Fitting a nanobody to a zinc-ribbon domain-containing protein

A surface that mixes glutamates with aromatic and sulfur-containing side chains poses two problems at once: a binder has to cover the nonpolar groups, and it has to compensate any carboxylate it takes out of water. The site considered here, on a zinc-ribbon domain-containing protein from Oscillospiraceae, is such a surface. All structures and changes in binding described below are predicted, not measured.

The target sequence is: MAMNNCPRCGKQIPDAVQACPGCGYVLEEYKVTVQGRHSSAATAVAALREVCGYTPDRAAQVLNAMPEVVYTTAALEEAVHMAQLLSDAGFDVALYGKEGQVCFQRDLKD

The starting nanobody is: QVQLVESGGGLVRPGGSLRLSCAASGSGFSYYSVGWYRQAPGKQRELVARIYPGGSTFYADSVKGRFTISRDNAKNAVYLQMNSLKPEDTAVYYCNALRHGYRLLNYWGQGTQVTVSS

Predicted structure:
Amino acid sequence: MAMNNCPRCGKQIPDAVQACPGCGYVLEEYKVTVQGRHSSAATAVAALREVCGYTPDRAAQVLNAMPEVVYTTAALEEAVHMAQLLSDAGFDVALYGKEGQVCFQRDLKD
Amino acid sequence: QVQLVESGGGLVRPGGSLRLSCAASGSGFSYYSVGWYRQAPGKQRELVARIYPGGSTFYADSVKGRFTISRDNAKNAVYLQMNSLKPEDTAVYYCNALRHGYRLLNYWGQGTQVTVSS
């Protein structure tokens, strides 16, 4: 089980927890999931590498195993930003919070 | 496997500038997305800015136009240039490195204090 430090209190905690058991800080609330693609495999691999830091081999594995969670964040603004970046790269993207799928809108007028 | 050390914090007057540095040790730094978070007393830690491996950036609305994140992969470093500082920017600033893959790799620094005050 991989371990991380809580951003609030610094306590070492397991990667997969949703909230720090020591201080109650909510972790990794939003999951950015790719469900399909309309771009070439090369373009899709490049996007996962450039945005999420995947190796080429791991990016290829994602393409073969979609739907896959490719990014997580506690910040909704960042989750939406990431979803837009991956959508622009040709992915079908779904954004999930702890209470299920979160609808996000593309950058329409204000 | 990655250690992060922040520096560059201090006391500055409103309207002033500071440049934070995050120095990383360990391998593969260029594959990590690196973010700056801040936490004021009694508040939750919040994401301020992040720079992704390919160089694209994210900024919280509260800092857009005032803060700039950059990275130098040859030096294993990420920087946060903070301009037009306001008292509400007072916080401990933390560097965070994330990498997705087989499992999420998630590392934090110890923090550096920024105080904006008359």

Numbering is sequential along each chain and follows no antibody scheme. Initially, the binder's CDR2 lies against helical target residues, including Glu50, Glu78 and His81, while CDR3 reaches the target's Gly53, Tyr54 and Tyr71.

The first mutant combines Y52W, F58W and L104T. In CDR2, Tyr52 hydrogen-bonds to target Glu78 amid Val51, Tyr71, His81 and Met82, while Phe58 rests on target Glu77, Glu78 and His81. Leu104 in CDR3 has no stable partner. In our computational screen, these edits are predicted to weaken binding greatly. No reliable pose emerges, and the indoles may simply be too bulky.

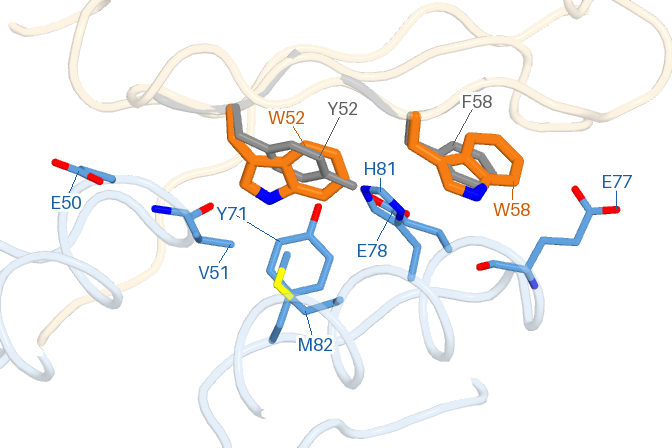
Y52W and F58W are overlaid on the earlier pose near target Glu78 and His81, with old side chains gray, new ones orange and target residues blue. These views use one predicted model apiece and draw its polar contacts as dashes; the description keeps to bonds found in a majority of the models.

Next come R50H, Y52I and Y102R. Besides Tyr52, these replace CDR2's Arg50, which salt-bridges target Glu78 and hydrogen-bonds to Tyr71, and CDR3's Tyr102, which grazes target Arg58. The combination appears highly detrimental to predicted binding. The binder cannot be placed confidently, plausibly because both polar partners of that glutamate are gone.

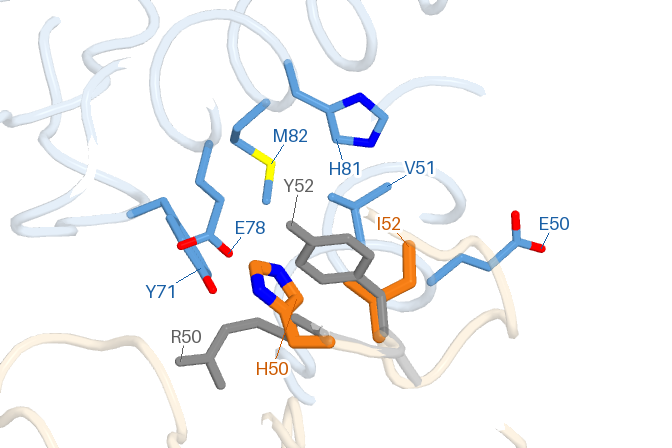
R50H and Y52I are overlaid on the earlier pose near target Tyr71 and Glu78.

S33M, T57S and L98K alter one residue in each CDR. Ser33 and Leu98 only brush target Tyr71, and Thr57 makes a backbone hydrogen bond to target His81. Applied to this binder, the edits yield a tighter predicted complex, which becomes the template for further edits. Met33 packs against target Cys52 and Tyr71. Lys98 also lies on that ring, salt-bridges target Glu28 and hydrogen-bonds to the Thr72 backbone. Better packing and charge pairing probably outweigh the hydrogen bond lost at binder Ser57.

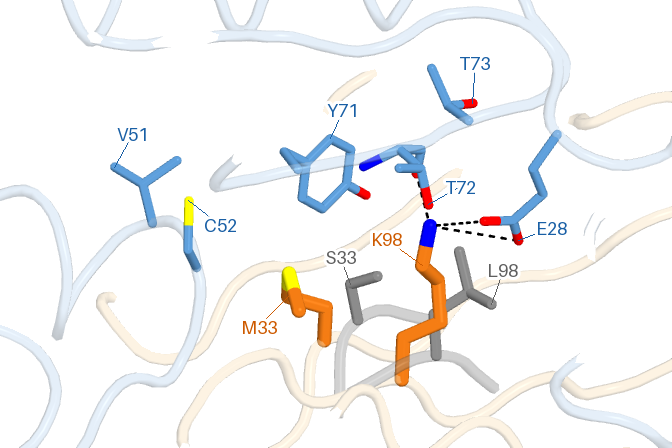
L98K and S33M are shown with target Glu28, Cys52, Tyr71 and Thr72.

Y31E, F58Q and L104V replace the Phe58 ring on the target helix and two lightly engaged residues, CDR1's Tyr31 near target Gly53 and Leu104, now near target Ala16, Glu28 and Thr72. Carrying them, the binder is expected to bind far worse than the template. There is no trustworthy pose, though lost aromatic packing is a reasonable suspect.

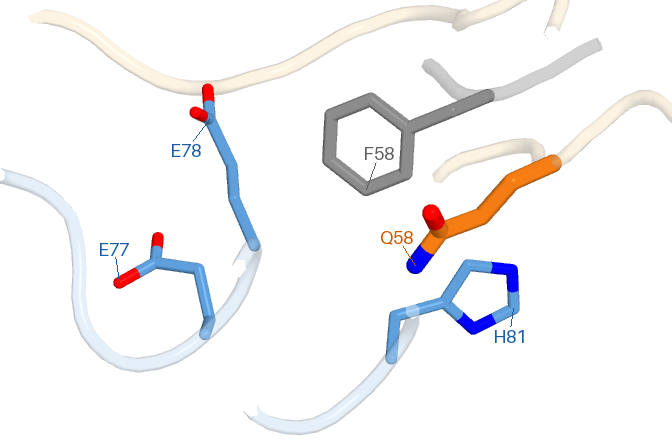
F58Q is shown with target Glu77, Glu78 and His81.

Y52M, P53L and R99H change Tyr52, its neighbor Pro53, which rests on target Glu50, and CDR3's Arg99, which hydrogen-bonds to the target's Gly53 backbone. The calculations predict weaker binding. The pose shifts: Leu53 engages target Glu50 and Gly53, but His99 has no steady partner and Met52 retains only target Met82. Methionine cannot replace the tyrosine's hydroxyl, which likely contributes.

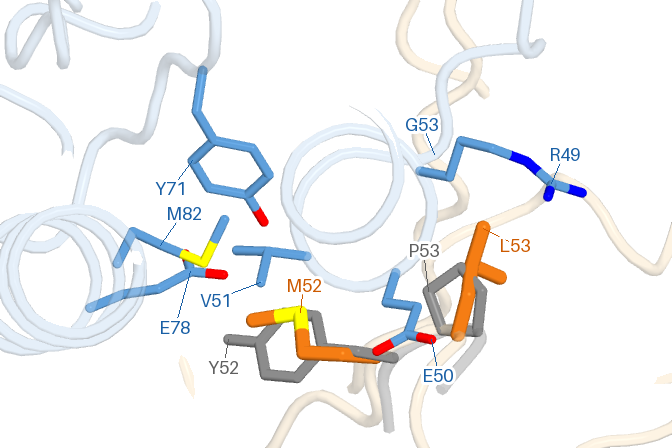
Y52M and P53L are shown with target Glu50, Glu78 and Met82.

F58Y adds a hydroxyl to the ring on the target helix, and G101L adds a side chain where CDR3 skims target Tyr54 and Arg58. The pair appears very damaging to modelled binding. Tyr58 keeps its packing and hydrogen-bonds to target Glu77, and the Leu101 backbone bonds to target Arg58, but binder His100 loses its contacts with target Tyr71 and Thr72. Replacing glycine may distort the loop.

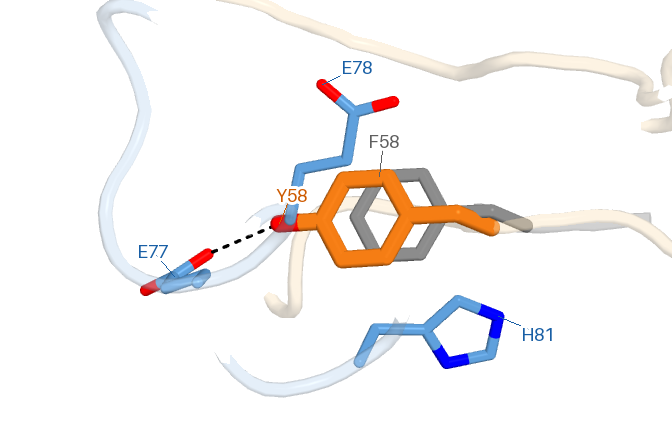
F58Y is shown with target Glu77, Glu78 and His81.

R50M, Y52W and Y102D replace both polar partners of target Glu78, along with the tyrosine near target Arg58. On this template, they yield a far looser predicted binder. No pose is convincing, perhaps because methionine cannot form the salt bridge and tryptophan crowds the site.

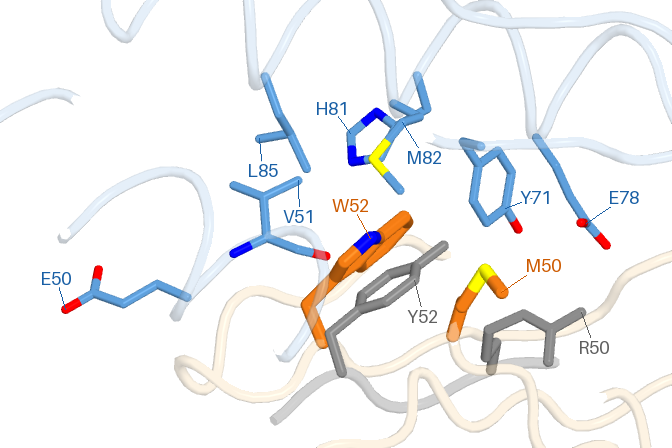
R50M and Y52W are shown with target Tyr71, Glu78 and Met82.

Y52A, P53E and Y102L alter the binder residues facing target Glu78, Glu50 and Arg58, respectively. With them, the binder is predicted to bind much worse than the template. Its placement is uncertain, but alanine would leave a cavity, and the new glutamate could repel target Glu50.

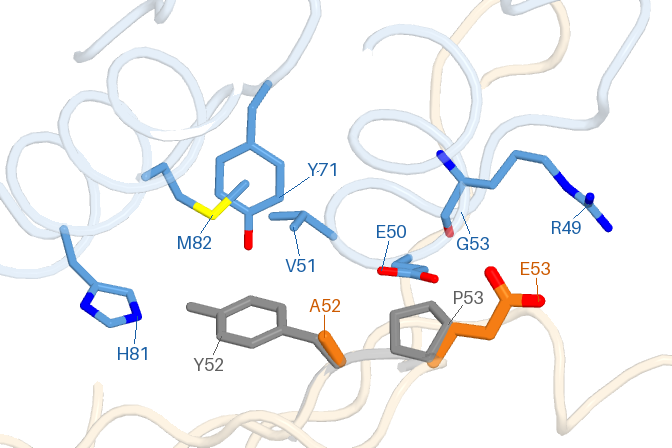
Y52A and P53E are overlaid on the earlier pose near target Glu50, Val51 and Met82.

L104M and N106Y lie late in CDR3, where Leu104 makes glancing contacts and Asn106 hydrogen-bonds to target Glu28. In our screen, they are predicted to strengthen binding, and this mutant becomes the template. Tyr106 both bonds to and packs against that glutamate, Met104 grazes target Thr72, and binder Ser57 regains the backbone bond to target His81. These additions may outweigh binder His100 letting go of target Thr72.

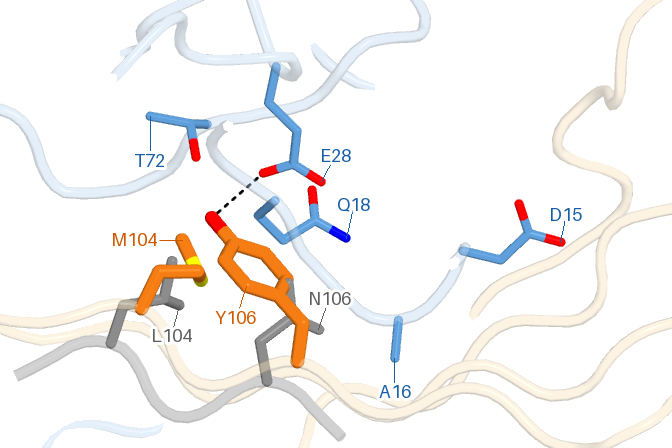
N106Y and L104M are shown with target Glu28 and Thr72.

Y31F, Y102G and Y106N replace three tyrosines: one skimming target Gly53, one now packed on Arg58 and one engaging Glu28. The set appears detrimental to predicted binding. Phe31 remains peripheral, Asn106 keeps the hydrogen bond without the packing, and Gly102 hardly reaches the target. Lost packing or a floppier CDR3 could be responsible.

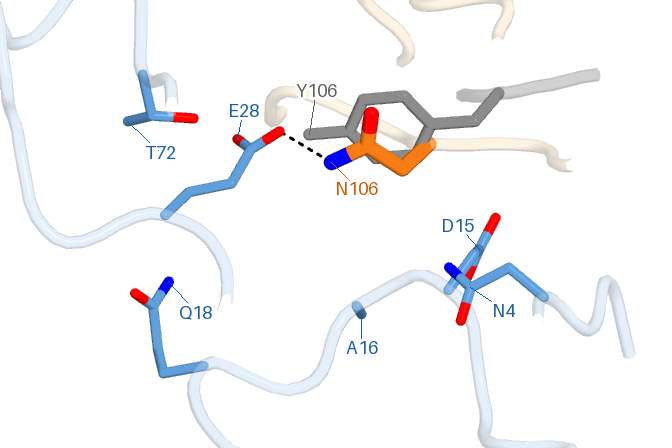
Y106N is shown with target Gln18, Glu28 and Thr72.

The next mutant repeats Y31F and Y106N alongside S30D, at a CDR1 serine with no stable contact. These yield a binder computed to be about equivalent to the template, which is retained. Asp30 finds no partner, and Asn106 again bonds to target Glu28. Unless the aspartate compensates, this points to Y102G as the previous mutant's liability.

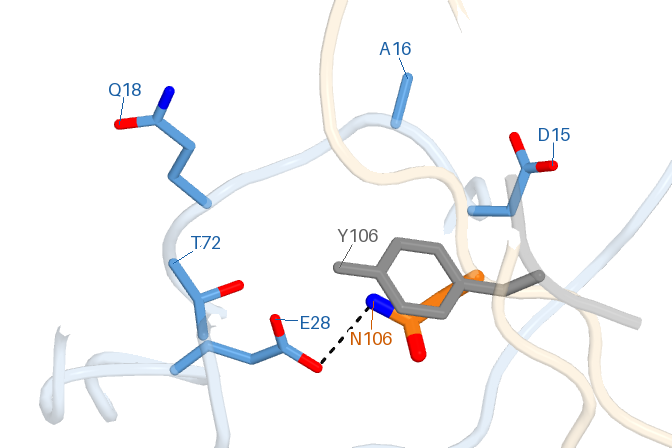
Y106N is shown with target Ala16, Glu28 and Thr72.

Y31R, H100F and Y106T change the tyrosines near target Gly53 and Glu28, plus His100, which now packs against target Tyr54 and Val70 and hydrogen-bonds to the latter's backbone. Carrying these, the binder is expected to bind far worse. No dependable pose results; phenylalanine's inability to make that bond is one possible cause.

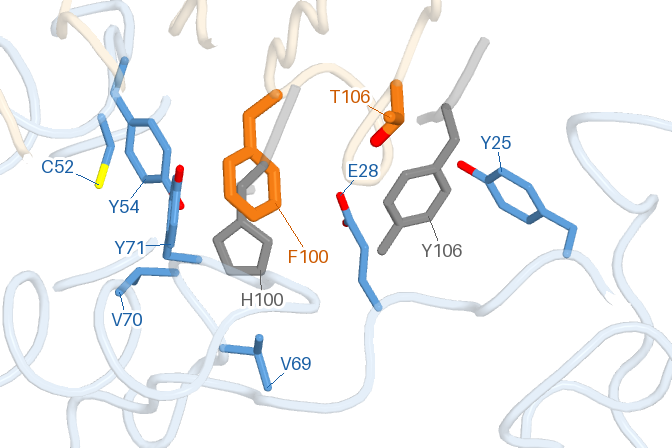
H100F and Y106T are shown with target Glu28, Tyr54 and Val70.

Y102L and Y106I put aliphatic groups in place of the rings on target Arg58 and Glu28. Binding is predicted to be essentially unchanged, and the template stays. Leu102 only brushes the arginine, while Ile106 packs against the glutamate without a hydrogen bond, so neither ring seems essential.

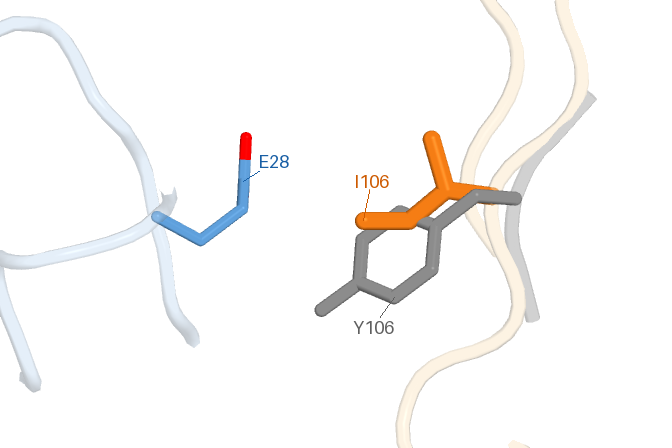
Y106I is shown beside target Glu28, with the old binder overlaid on the new pose.

H100Q, Y102P and Y106S replace those same rings and the histidine on target Tyr54 and Val70. Together they appear beneficial to predicted binding and are carried forward. Gln100 hydrogen-bonds to the backbones of target Cys52 and Val70 while still lying against Tyr54. Pro102 has no lasting contact, and Ser106 scarcely meets target Glu28. The glutamine's added bond, or stiffening of the loop by proline, may explain the gain.

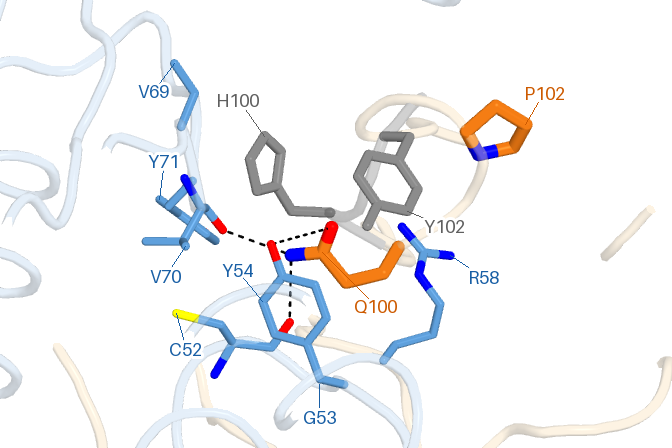
H100Q and Y102P are shown with target Cys52, Tyr54, Arg58 and Val70.

M33V, R50H and K98Q change three residues around target Tyr71, which also reach target Cys52, Glu78 and Glu28, respectively. Applied to the template, they yield a much looser predicted binder. No reliable pose is found, as might follow from removing the cations of both salt bridges and shortening a packing side chain.

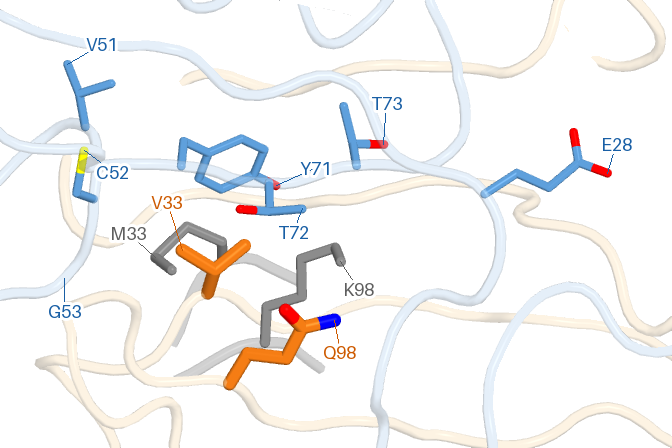
M33V and K98Q are shown with target Glu28, Cys52 and Tyr71.

R50K and G101N replace the arginine linking target Tyr71 and Glu78 and the glycine whose backbone now bonds to target Arg58. With this pair, the binder is predicted to bind far worse than the template. Lys50 preserves the arginine's interactions, but Asn101 loses the backbone bond. Binder Tyr31 also loses its packing on target Tyr54, and Ser57 and Gln100 their bonds to target His81 and Cys52. Loop distortion again seems plausible, although neither edit is isolated.

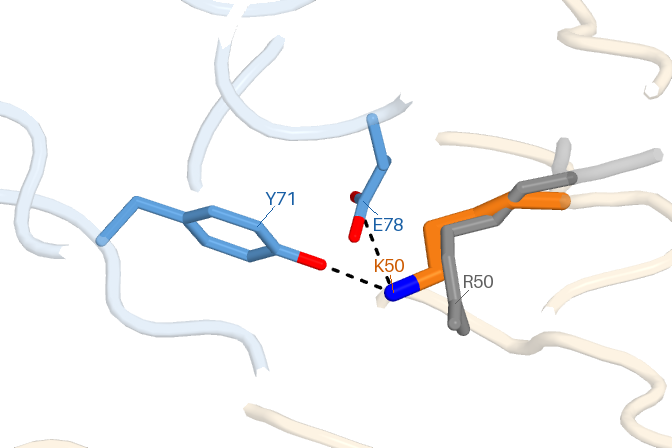
R50K is shown with target Tyr71 and Glu78.

The best design carries S33M, T57S, L98K, H100Q, Y102P, L104M and N106S relative to the start. Its interface is confidently modelled, and it is predicted to bind far better than the starting nanobody.

Its sequence is: QVQLVESGGGLVRPGGSLRLSCAASGSGFSYYMVGWYRQAPGKQRELVARIYPGGSSFYADSVKGRFTISRDNAKNAVYLQMNSLKPEDTAVYYCNAKRQGPRMLSYWGQGTQVTVSS

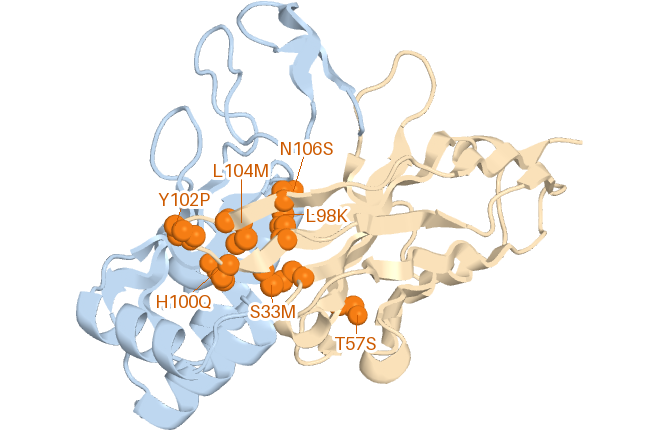
The final complex is shown with the target pale blue, the binder pale orange and side chains that differ from the start as orange spheres.

Against this target, the predictions favor a CDR2 that keeps Arg50 and Tyr52 as polar partners of target Glu78, with Phe58 on the same helix and Pro53 and Gly54 against target Glu50. They favor long side chains around target Tyr71: the binder's Met33 for packing, and Lys98 for packing and a salt bridge to target Glu28. Further along CDR3, they favor Gln100 as a partner for the target backbone, followed by Gly101 and Pro102, while position 106 is permissive. They argue against resizing the binder's Tyr52, removing the charge at 50 or the ring at 58, adding a side chain at 101, or placing glycine at 102. Because the edits come in groups, each of these single-residue preferences remains an inference.